# Redesigning a nanobody against a VapC family toxin

The target is a VapC family toxin from a type II toxin-antitoxin system in Microbacteriaceae, and the sequence used here may be a single domain of it. The site combines a strand near the C-terminus, a neighboring hydrophobic patch and loops carrying acidic residues.

Target sequence: MSGVVIDNSAAVLLSAQATFPLDGAPHYAPELIDIEYASALRKLVMRGTLEASEASQYIEDWSANSLIRCNHTMLLTRIWALRNNITPYDATYVALAEALEVPLVTADRRLAHGAAAYCDVITVGDDGAESL

Starting nanobody (VHH, 124 residues): QVQLQESGGGLVQAGGSLRLSCAASGRPISYLTVGWFRQAPGKEREFVAAVRALVGSTYYADSVKGRFTISRDNAKNTVFLQMNSLKPEDTAVYYCAGVQSLNPLTRPSQAKYWGKGTQVTVSS

This is the structural model for those sequences.
Amino acid sequence: MSGVVIDNSAAVLLSAQATFPLDGAPHYAPELIDIEYASALRKLVMRGTLEASEASQYIEDWSANSLIRCNHTMLLTRIWALRNNITPYDATYVALAEALEVPLVTADRRLAHGAAAYCDVITVGDDGAESL
Amino acid sequence: QVQLQESGGGLVQAGGSLRLSCAASGRPISYLTVGWFRQAPGKEREFVAAVRALVGSTYYADSVKGRFTISRDNAKNTVFLQMNSLKPEDTAVYYCAGVQSLNPLTRPSQAKYWGKGTQVTVSS
Repeated sequence: MSGVVIDNSAAVLLSAQATFPLDGAPHYAPELIDIEYASALRKLVMRGTLEASEASQYIEDWSANSLIRCNHTMLLTRIWALRNNITPYDATYVALAEALEVPLVTADRRLAHGAAAYCDVITVGDDGAESL
Repeated sequence: QVQLQESGGGLVQAGGSLRLSCAASGRPISYLTVGWFRQAPGKEREFVAAVRALVGSTYYADSVKGRFTISRDNAKNTVFLQMNSLKPEDTAVYYCAGVQSLNPLTRPSQAKYWGKGTQVTVSS
């Protein structure tokens, strides 16, 4: 299988840099990413770091993207098996990357560390703090 | 585990050309940002050129722009450095380096995987 799984942290970062999608290869994510993406933008608007009109534009662009959404039901057994090591919110991304045999792209260093035992991880980040 | 192995170094006259290869094993080379660093005697290891993971964008040190070209062949799992118009000051051990990250690779401390190096000697 070619392509990557992208989590919300990478999605938000790459959108802000106008570099999403990364290339012509397929980008996958659990459907949960749509809610996480909207939640992240809402927080940025509430904190005053993003204008509401800009956030609306990001939502419009996001809703029209070519990201392949995968439902969670077929992953639930694996998500549950990972419960002692990774939260279900993060495990849905890890389980998907594992099932598709593609790397997980993330800007979240805690997730990158926790996921490394299960799938290949490619990190991204401008000035990330300590790497795991 | 990723392993990187360089080849293609040697002795060449000034103005000549060489092509270095960096073959990766253990993971697809497209998962890595891969670059070349070089070290001349008595000097610190310096950035030469790199190709970004996934998208494959390339970037170069100012001293080699226009003369060197980096490329990636995913089918061969190999990165190449074509070095043209070589000068005596290009004489160094050339190291292939890699990291599983989309961030630019421009400093040795950013690399996770290193090859053993290949000598390039440019005679006047």

Numbering is sequential along each chain and follows no antibody scheme. All structures and binding effects here are computed, and none has been tested at the bench.

Initially, the binder's CDR3 residues Gln100, Ser101, Leu102 and Asn103 hydrogen bond along the target backbone between Val121 and Gly125. In CDR1, Arg27 forms a salt bridge with target Asp120, while Tyr31 rests against target Pro103, Asp120 and Ile122. In CDR2, Leu54 meets target Val4 and Ile122, and Val55 meets target Leu22 and Asp23.

Every replacement is in the binder, and each round is built on and compared with the working design, meaning the best so far.

## Round 1: positions 31 and 103

Tyrosine 31 to phenylalanine, together with asparagine 103 to glutamine, is predicted to weaken binding greatly. The first removes a hydroxyl from the ring lying against target Pro103, Asp120 and Ile122. The second lengthens the side chain that hydrogen bonds to target Gly125. The variant cannot be placed reliably, so neither can be singled out, and both are dropped.

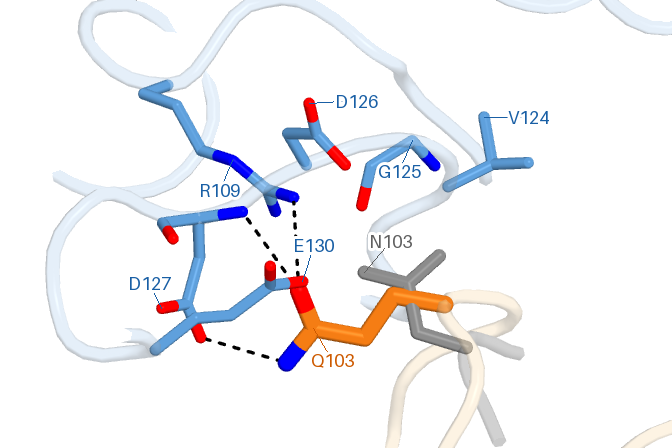
Asparagine 103 (old side chain, gray) to glutamine (new, orange), with target residues including Val124, Gly125 and Asp126 in blue. These views use one predicted model apiece and draw its polar contacts as dashes; the text follows the consensus of the predictions, so the two can differ.

## Round 2: position 54

With leucine 54 to phenylalanine, computed binding goes down sharply. Leucine sits against target Val4 and Ile122, whereas the variant has no dependable binding geometry. A rigid ring may be too bulky for this spot, and leucine stays.

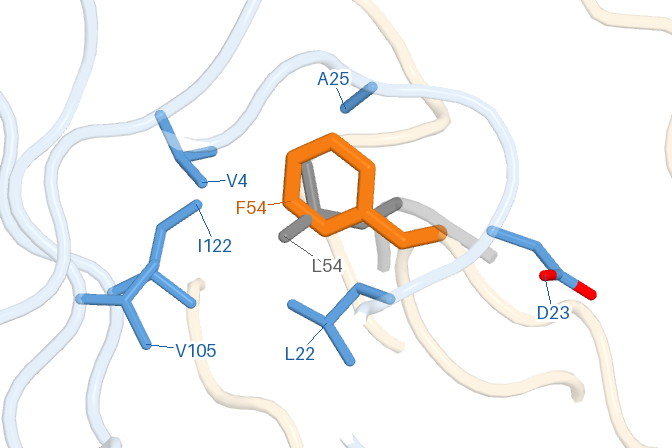
Leucine 54 to phenylalanine, near target Val4, Leu22, Val105 and Ile122.

## Round 3: positions 56 and 103

Glycine 56 to serine plus asparagine 103 to aspartate has a positive predicted effect, and both enter the working design. Asp103 keeps the hydrogen bond to the target's Gly125 backbone, adds one to its Asp126 backbone, and settles against its Val124 and Gly125. A carboxylate is a good acceptor for backbone NH groups, which may outweigh the nearby negative charge of target Asp126.

Ser56 grazes target Asp23, where glycine has no steady contact, and binder Leu102 loses touch with target Ile122. The contacts change most at position 103, but the gain belongs to the pair.

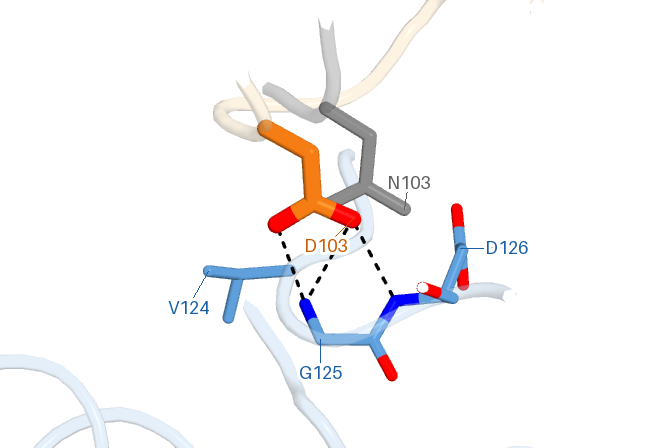
Asparagine 103 to aspartate, beside target Val124, Gly125 and Asp126.

## Round 4: position 55

Valine 55 to leucine leaves computed binding about level. Leucine keeps the contact with target Leu22 but gives up target Asp23. Meanwhile, the binder's Ser56 backbone hydrogen bonds to that aspartate, and binder Leu102 regains target Ile122. These shifts may cancel out, and the working design keeps valine.

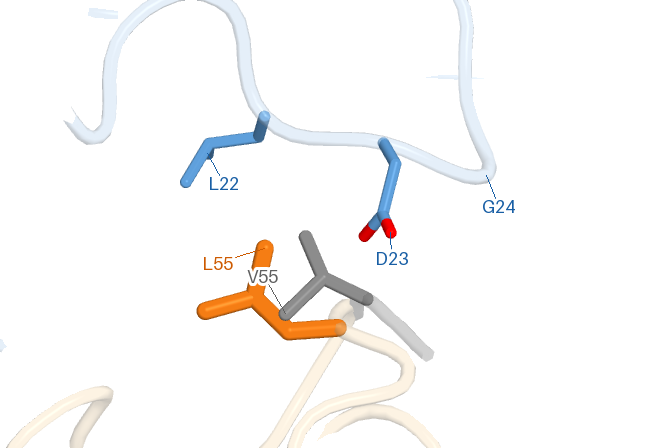
Valine 55 to leucine, with target Leu22, Asp23 and Gly24.

## Round 5: positions 52 and 102

Arginine 52 to lysine with leucine 102 to histidine has a strongly negative predicted effect, and neither is kept. Arg52 only skims target Gln17 and Thr19, while Leu102 nestles among target Leu14, Leu22 and Val124. A polar imidazole plausibly suits those hydrophobic neighbors poorly, but the modeled complex is uncertain and lysine could contribute too.

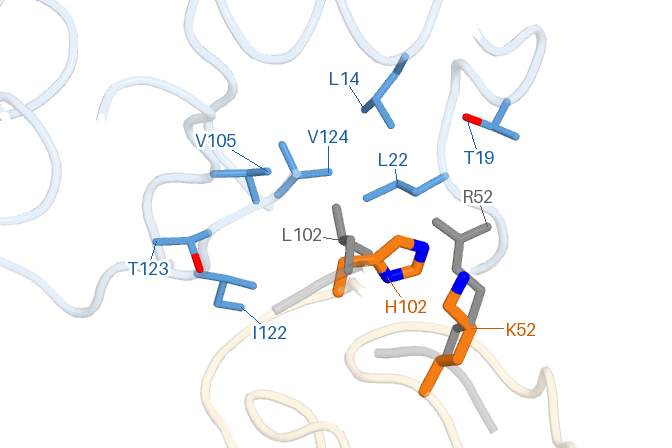
Leucine 102 to histidine and arginine 52 to lysine, with target Leu14, Thr19, Leu22 and Val124.

## Round 6: position 103

Aspartate 103 to threonine is predicted to weaken binding substantially, so aspartate stays. Threonine still hydrogen bonds to the target backbone at Gly125 and Asp126, but leans on target Asp126 in place of Val124. The like-charge pairing disappears, and binder Ser101 gains contact with target Thr123. These modest changes do not readily explain so large a loss.

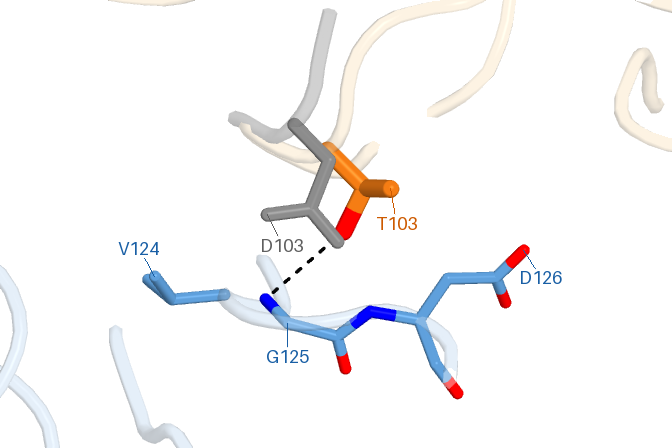
Aspartate 103 to threonine, alongside target Val124, Gly125 and Asp126.

## Round 7: position 101

After serine 101 to alanine, computed binding goes down steeply. The serine hydroxyl hydrogen bonds to the backbone of target Thr123, and without it no trustworthy complex emerges. That bond probably helps align CDR3 with the target strand, and serine is retained.

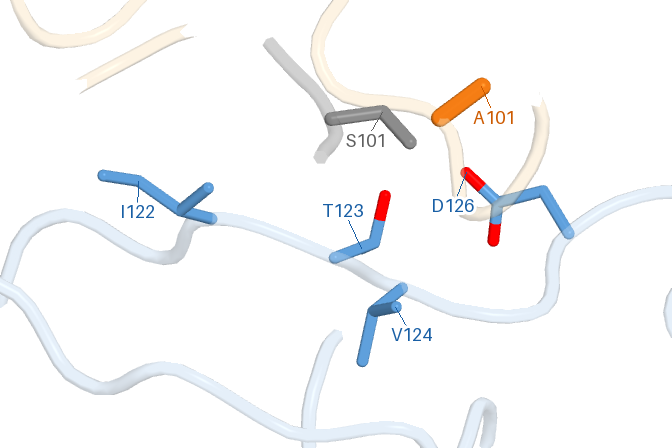
Serine 101 to alanine, laid onto the earlier design's pose, with target Ile122, Thr123 and Val124.

## Round 8: position 103

For aspartate 103 to tyrosine, the predicted effect is strongly negative, and the replacement is discarded. The variant's placement is unclear. A large ring would presumably struggle to reproduce aspartate's close hydrogen bonds to the backbone of target Gly125 and Asp126.

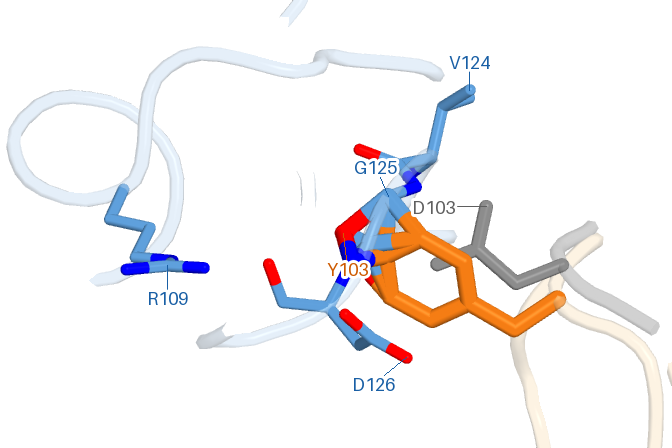
Aspartate 103 to tyrosine, with target Arg109, Val124, Gly125 and Asp126.

## Round 9: position 103

Aspartate 103 to glutamate sends computed binding far down. Glutamate preserves the charge, the contacts with target Val124 and Gly125, and the hydrogen bond to the latter, but loses the bond to the target's Asp126 backbone. Since it is just one methylene longer, the placement of the carboxylate seems to matter. Aspartate remains.

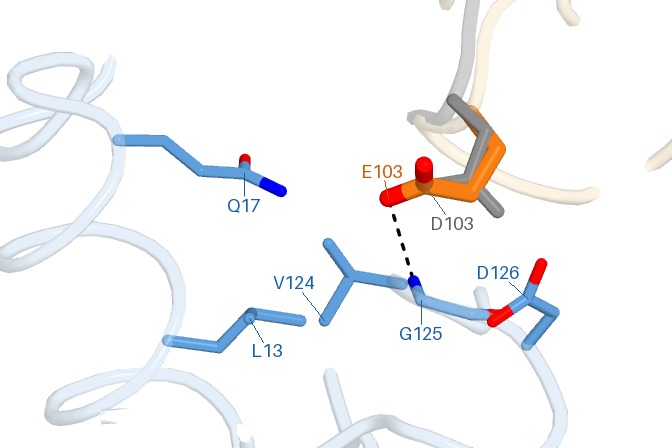
Aspartate 103 to glutamate, with target Leu13, Gln17 and Val124 through Asp126.

## Round 10: position 103

Changing aspartate 103 to leucine is predicted to weaken binding severely, leaving the working design unchanged. Leucine branches like aspartate, but its side chain cannot hydrogen bond to target Gly125 or Asp126. That is a plausible cost, although there is no reliable structure to confirm it.

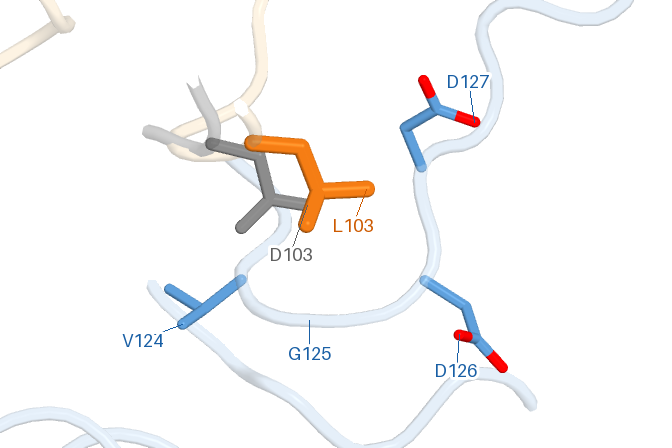
Aspartate 103 to leucine, next to target Val124 through Asp127.

## Round 11: positions 54 and 55

With leucine 54 to valine and valine 55 to leucine, computed binding goes up, and both are carried forward. Val54 keeps target Val4 but lets go of Ile122, while Leu55 keeps target Leu22 but lets go of Asp23. Binder Leu102 trades target Leu22 for target Val105 and Ile122.

Leu55 alone makes little difference in round 4, which points to Val54, either by itself or in partnership with Leu55. A smaller side chain may leave Leu102 more room in the hydrophobic patch, which also fits the loss with phenylalanine in round 2.

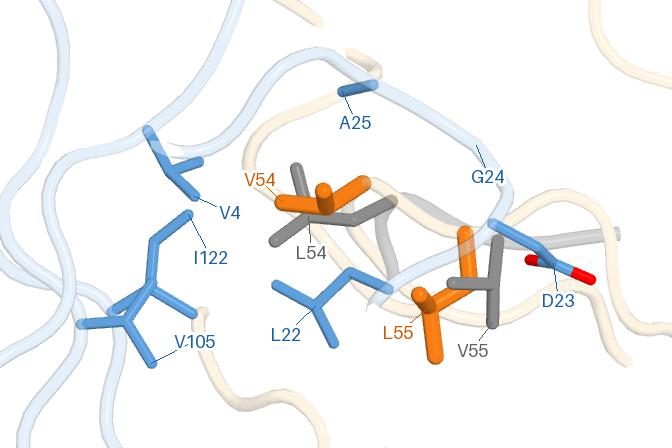
Leucine 54 to valine and valine 55 to leucine, with target Val4, Leu22, Val105 and Ile122.

## Round 12: positions 100 and 103

Glutamine 100 to leucine combined with aspartate 103 to tyrosine has a large negative predicted effect, and both are set aside. Leu100 keeps its backbone bonds to target Thr123, but loses glutamine's hydrogen bond to target Val121 and its contacts with target Val121 and Ile122.

Tyr103 lies against target Gly125 and Asp126, with a main-chain bond to target Val124 replacing aspartate's side-chain bond to Gly125. Binder Leu102 loses target Val105. A new salt bridge from binder Arg107 to target Asp126 does not rescue the pair.

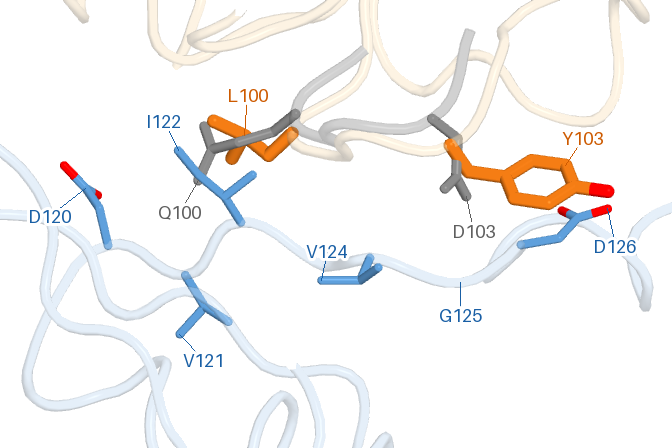
Glutamine 100 to leucine and aspartate 103 to tyrosine, with target Val121, Ile122, Gly125 and Asp126.

## Round 13: positions 56 and 103

Serine 56 to arginine plus aspartate 103 to leucine brings computed binding down heavily, and neither is adopted. Ser56 only brushes target Asp23, and the variant is too poorly defined to show whether arginine pairs with that acid. Leu103 removes the side-chain bond to target Gly125 and, judging by round 10, could account for the loss by itself.

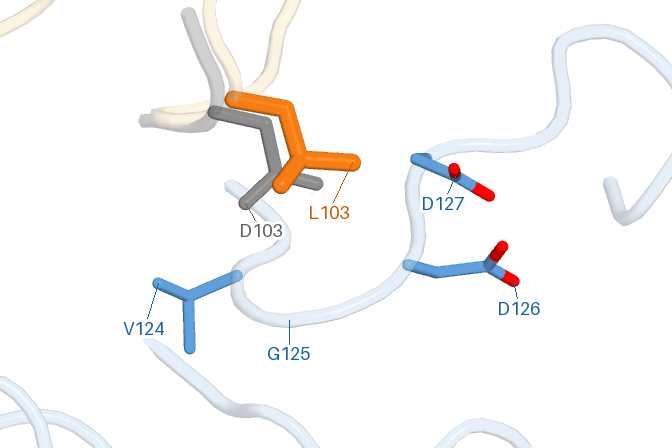
Aspartate 103 to leucine, with target Val124, Gly125, Asp126 and Asp127.

## Round 14: positions 55 and 102

Leucine 55 to isoleucine with leucine 102 to tryptophan is predicted to weaken binding greatly, so both leucines stay. Leu55 touches target Leu22, and Leu102 fits among target Leu14, Val105, Ile122 and Val124. No credible arrangement emerges for the variant. Tryptophan may overfill that space, though its effect cannot be separated from isoleucine's.

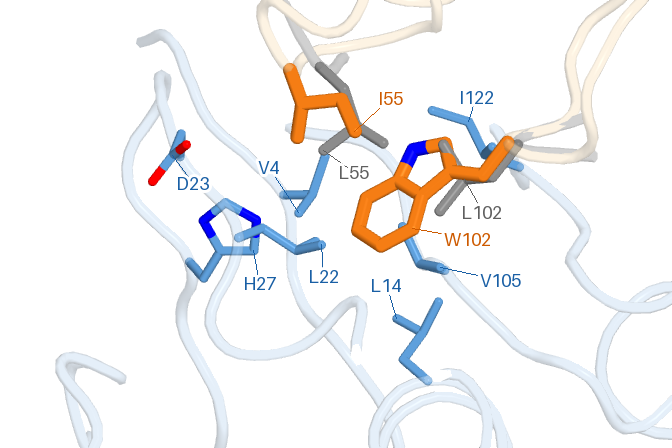
Leucine 102 to tryptophan and leucine 55 to isoleucine, with target Leu14, Leu22, Val105 and Ile122.

## Round 15: positions 31 and 102

For tyrosine 31 to tryptophan and leucine 102 to proline, the predicted effect is sharply negative, and both are rejected. Proline lacks the backbone NH that leucine can offer target Thr123, while tryptophan adds bulk beside target Pro103, Asp120 and Ile122. Either could disrupt the interface, and the variant's own contacts remain unresolved.

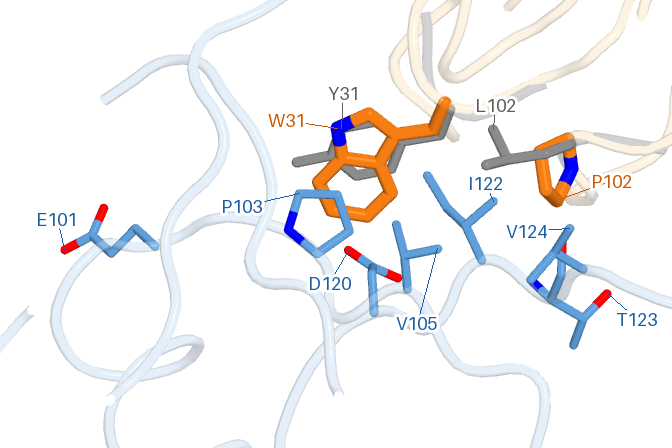
Tyrosine 31 to tryptophan and leucine 102 to proline, laid onto the earlier design's pose, with target Pro103, Asp120, Ile122 and Thr123.

## Round 16: position 100

Glutamine 100 to methionine is predicted to strengthen binding greatly, and it joins the working design. Methionine keeps the main-chain pairing with target Thr123 and now rests against target Asp120. It gives up glutamine's contacts with target Val121 and Ile122, including the hydrogen bond to Val121, as well as a bond to the Thr123 side chain. Binder Val54 gains target Leu22.

A flexible, unbranched, nonpolar chain may fit this surface better, but the contacts do not fully explain the size of the gain. Leucine in round 12 offers no clean comparison, because it comes with Tyr103.

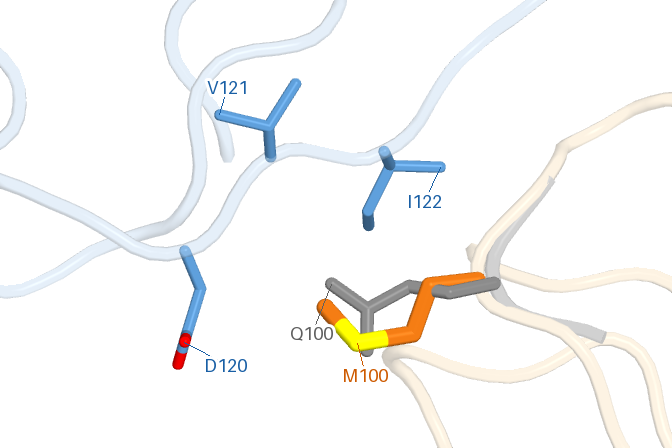
Glutamine 100 to methionine, with target Asp120, Val121 and Ile122.

## What this target wants from a binder

The best design overall comes from round 16 and carries Val54, Leu55, Ser56, Met100 and Asp103. Its computed binding is far above the starting level, and its interface is modeled with confidence.

Final sequence: QVQLQESGGGLVQAGGSLRLSCAASGRPISYLTVGWFRQAPGKEREFVAAVRAVLSSTYYADSVKGRFTISRDNAKNTVFLQMNSLKPEDTAVYYCAGVMSLDPLTRPSQAKYWGKGTQVTVSS

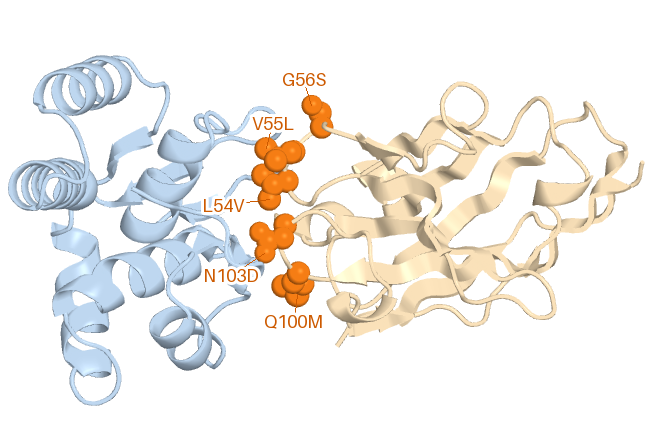
The whole final complex, with the target in pale blue, the binder in pale orange and side chains that differ from the start as orange spheres.

The predictions favor a CDR3 that pairs with target Thr123 through the backbones of binder positions 100 and 102. Along that stretch, they prefer methionine at 100, a serine hydroxyl at 101, a medium-sized aliphatic leucine at 102 for the hydrophobic patch, and a short aspartate at 103 for the target backbone at Gly125 and Asp126.

In CDR2, they favor a compact valine at 54 against target Val4, accompanied by Leu55 on target Leu22 and Ser56 hydrogen bonding to target Asp23. In CDR1, the Arg27 salt bridge and the Tyr31 contacts persist, though neither position is tested alone.

The models argue against phenylalanine at binder position 54, alanine at 101, and threonine, glutamate, leucine or tyrosine at 103. Histidine, tryptophan and proline at 102 also look unfavorable, although that evidence comes only from paired replacements.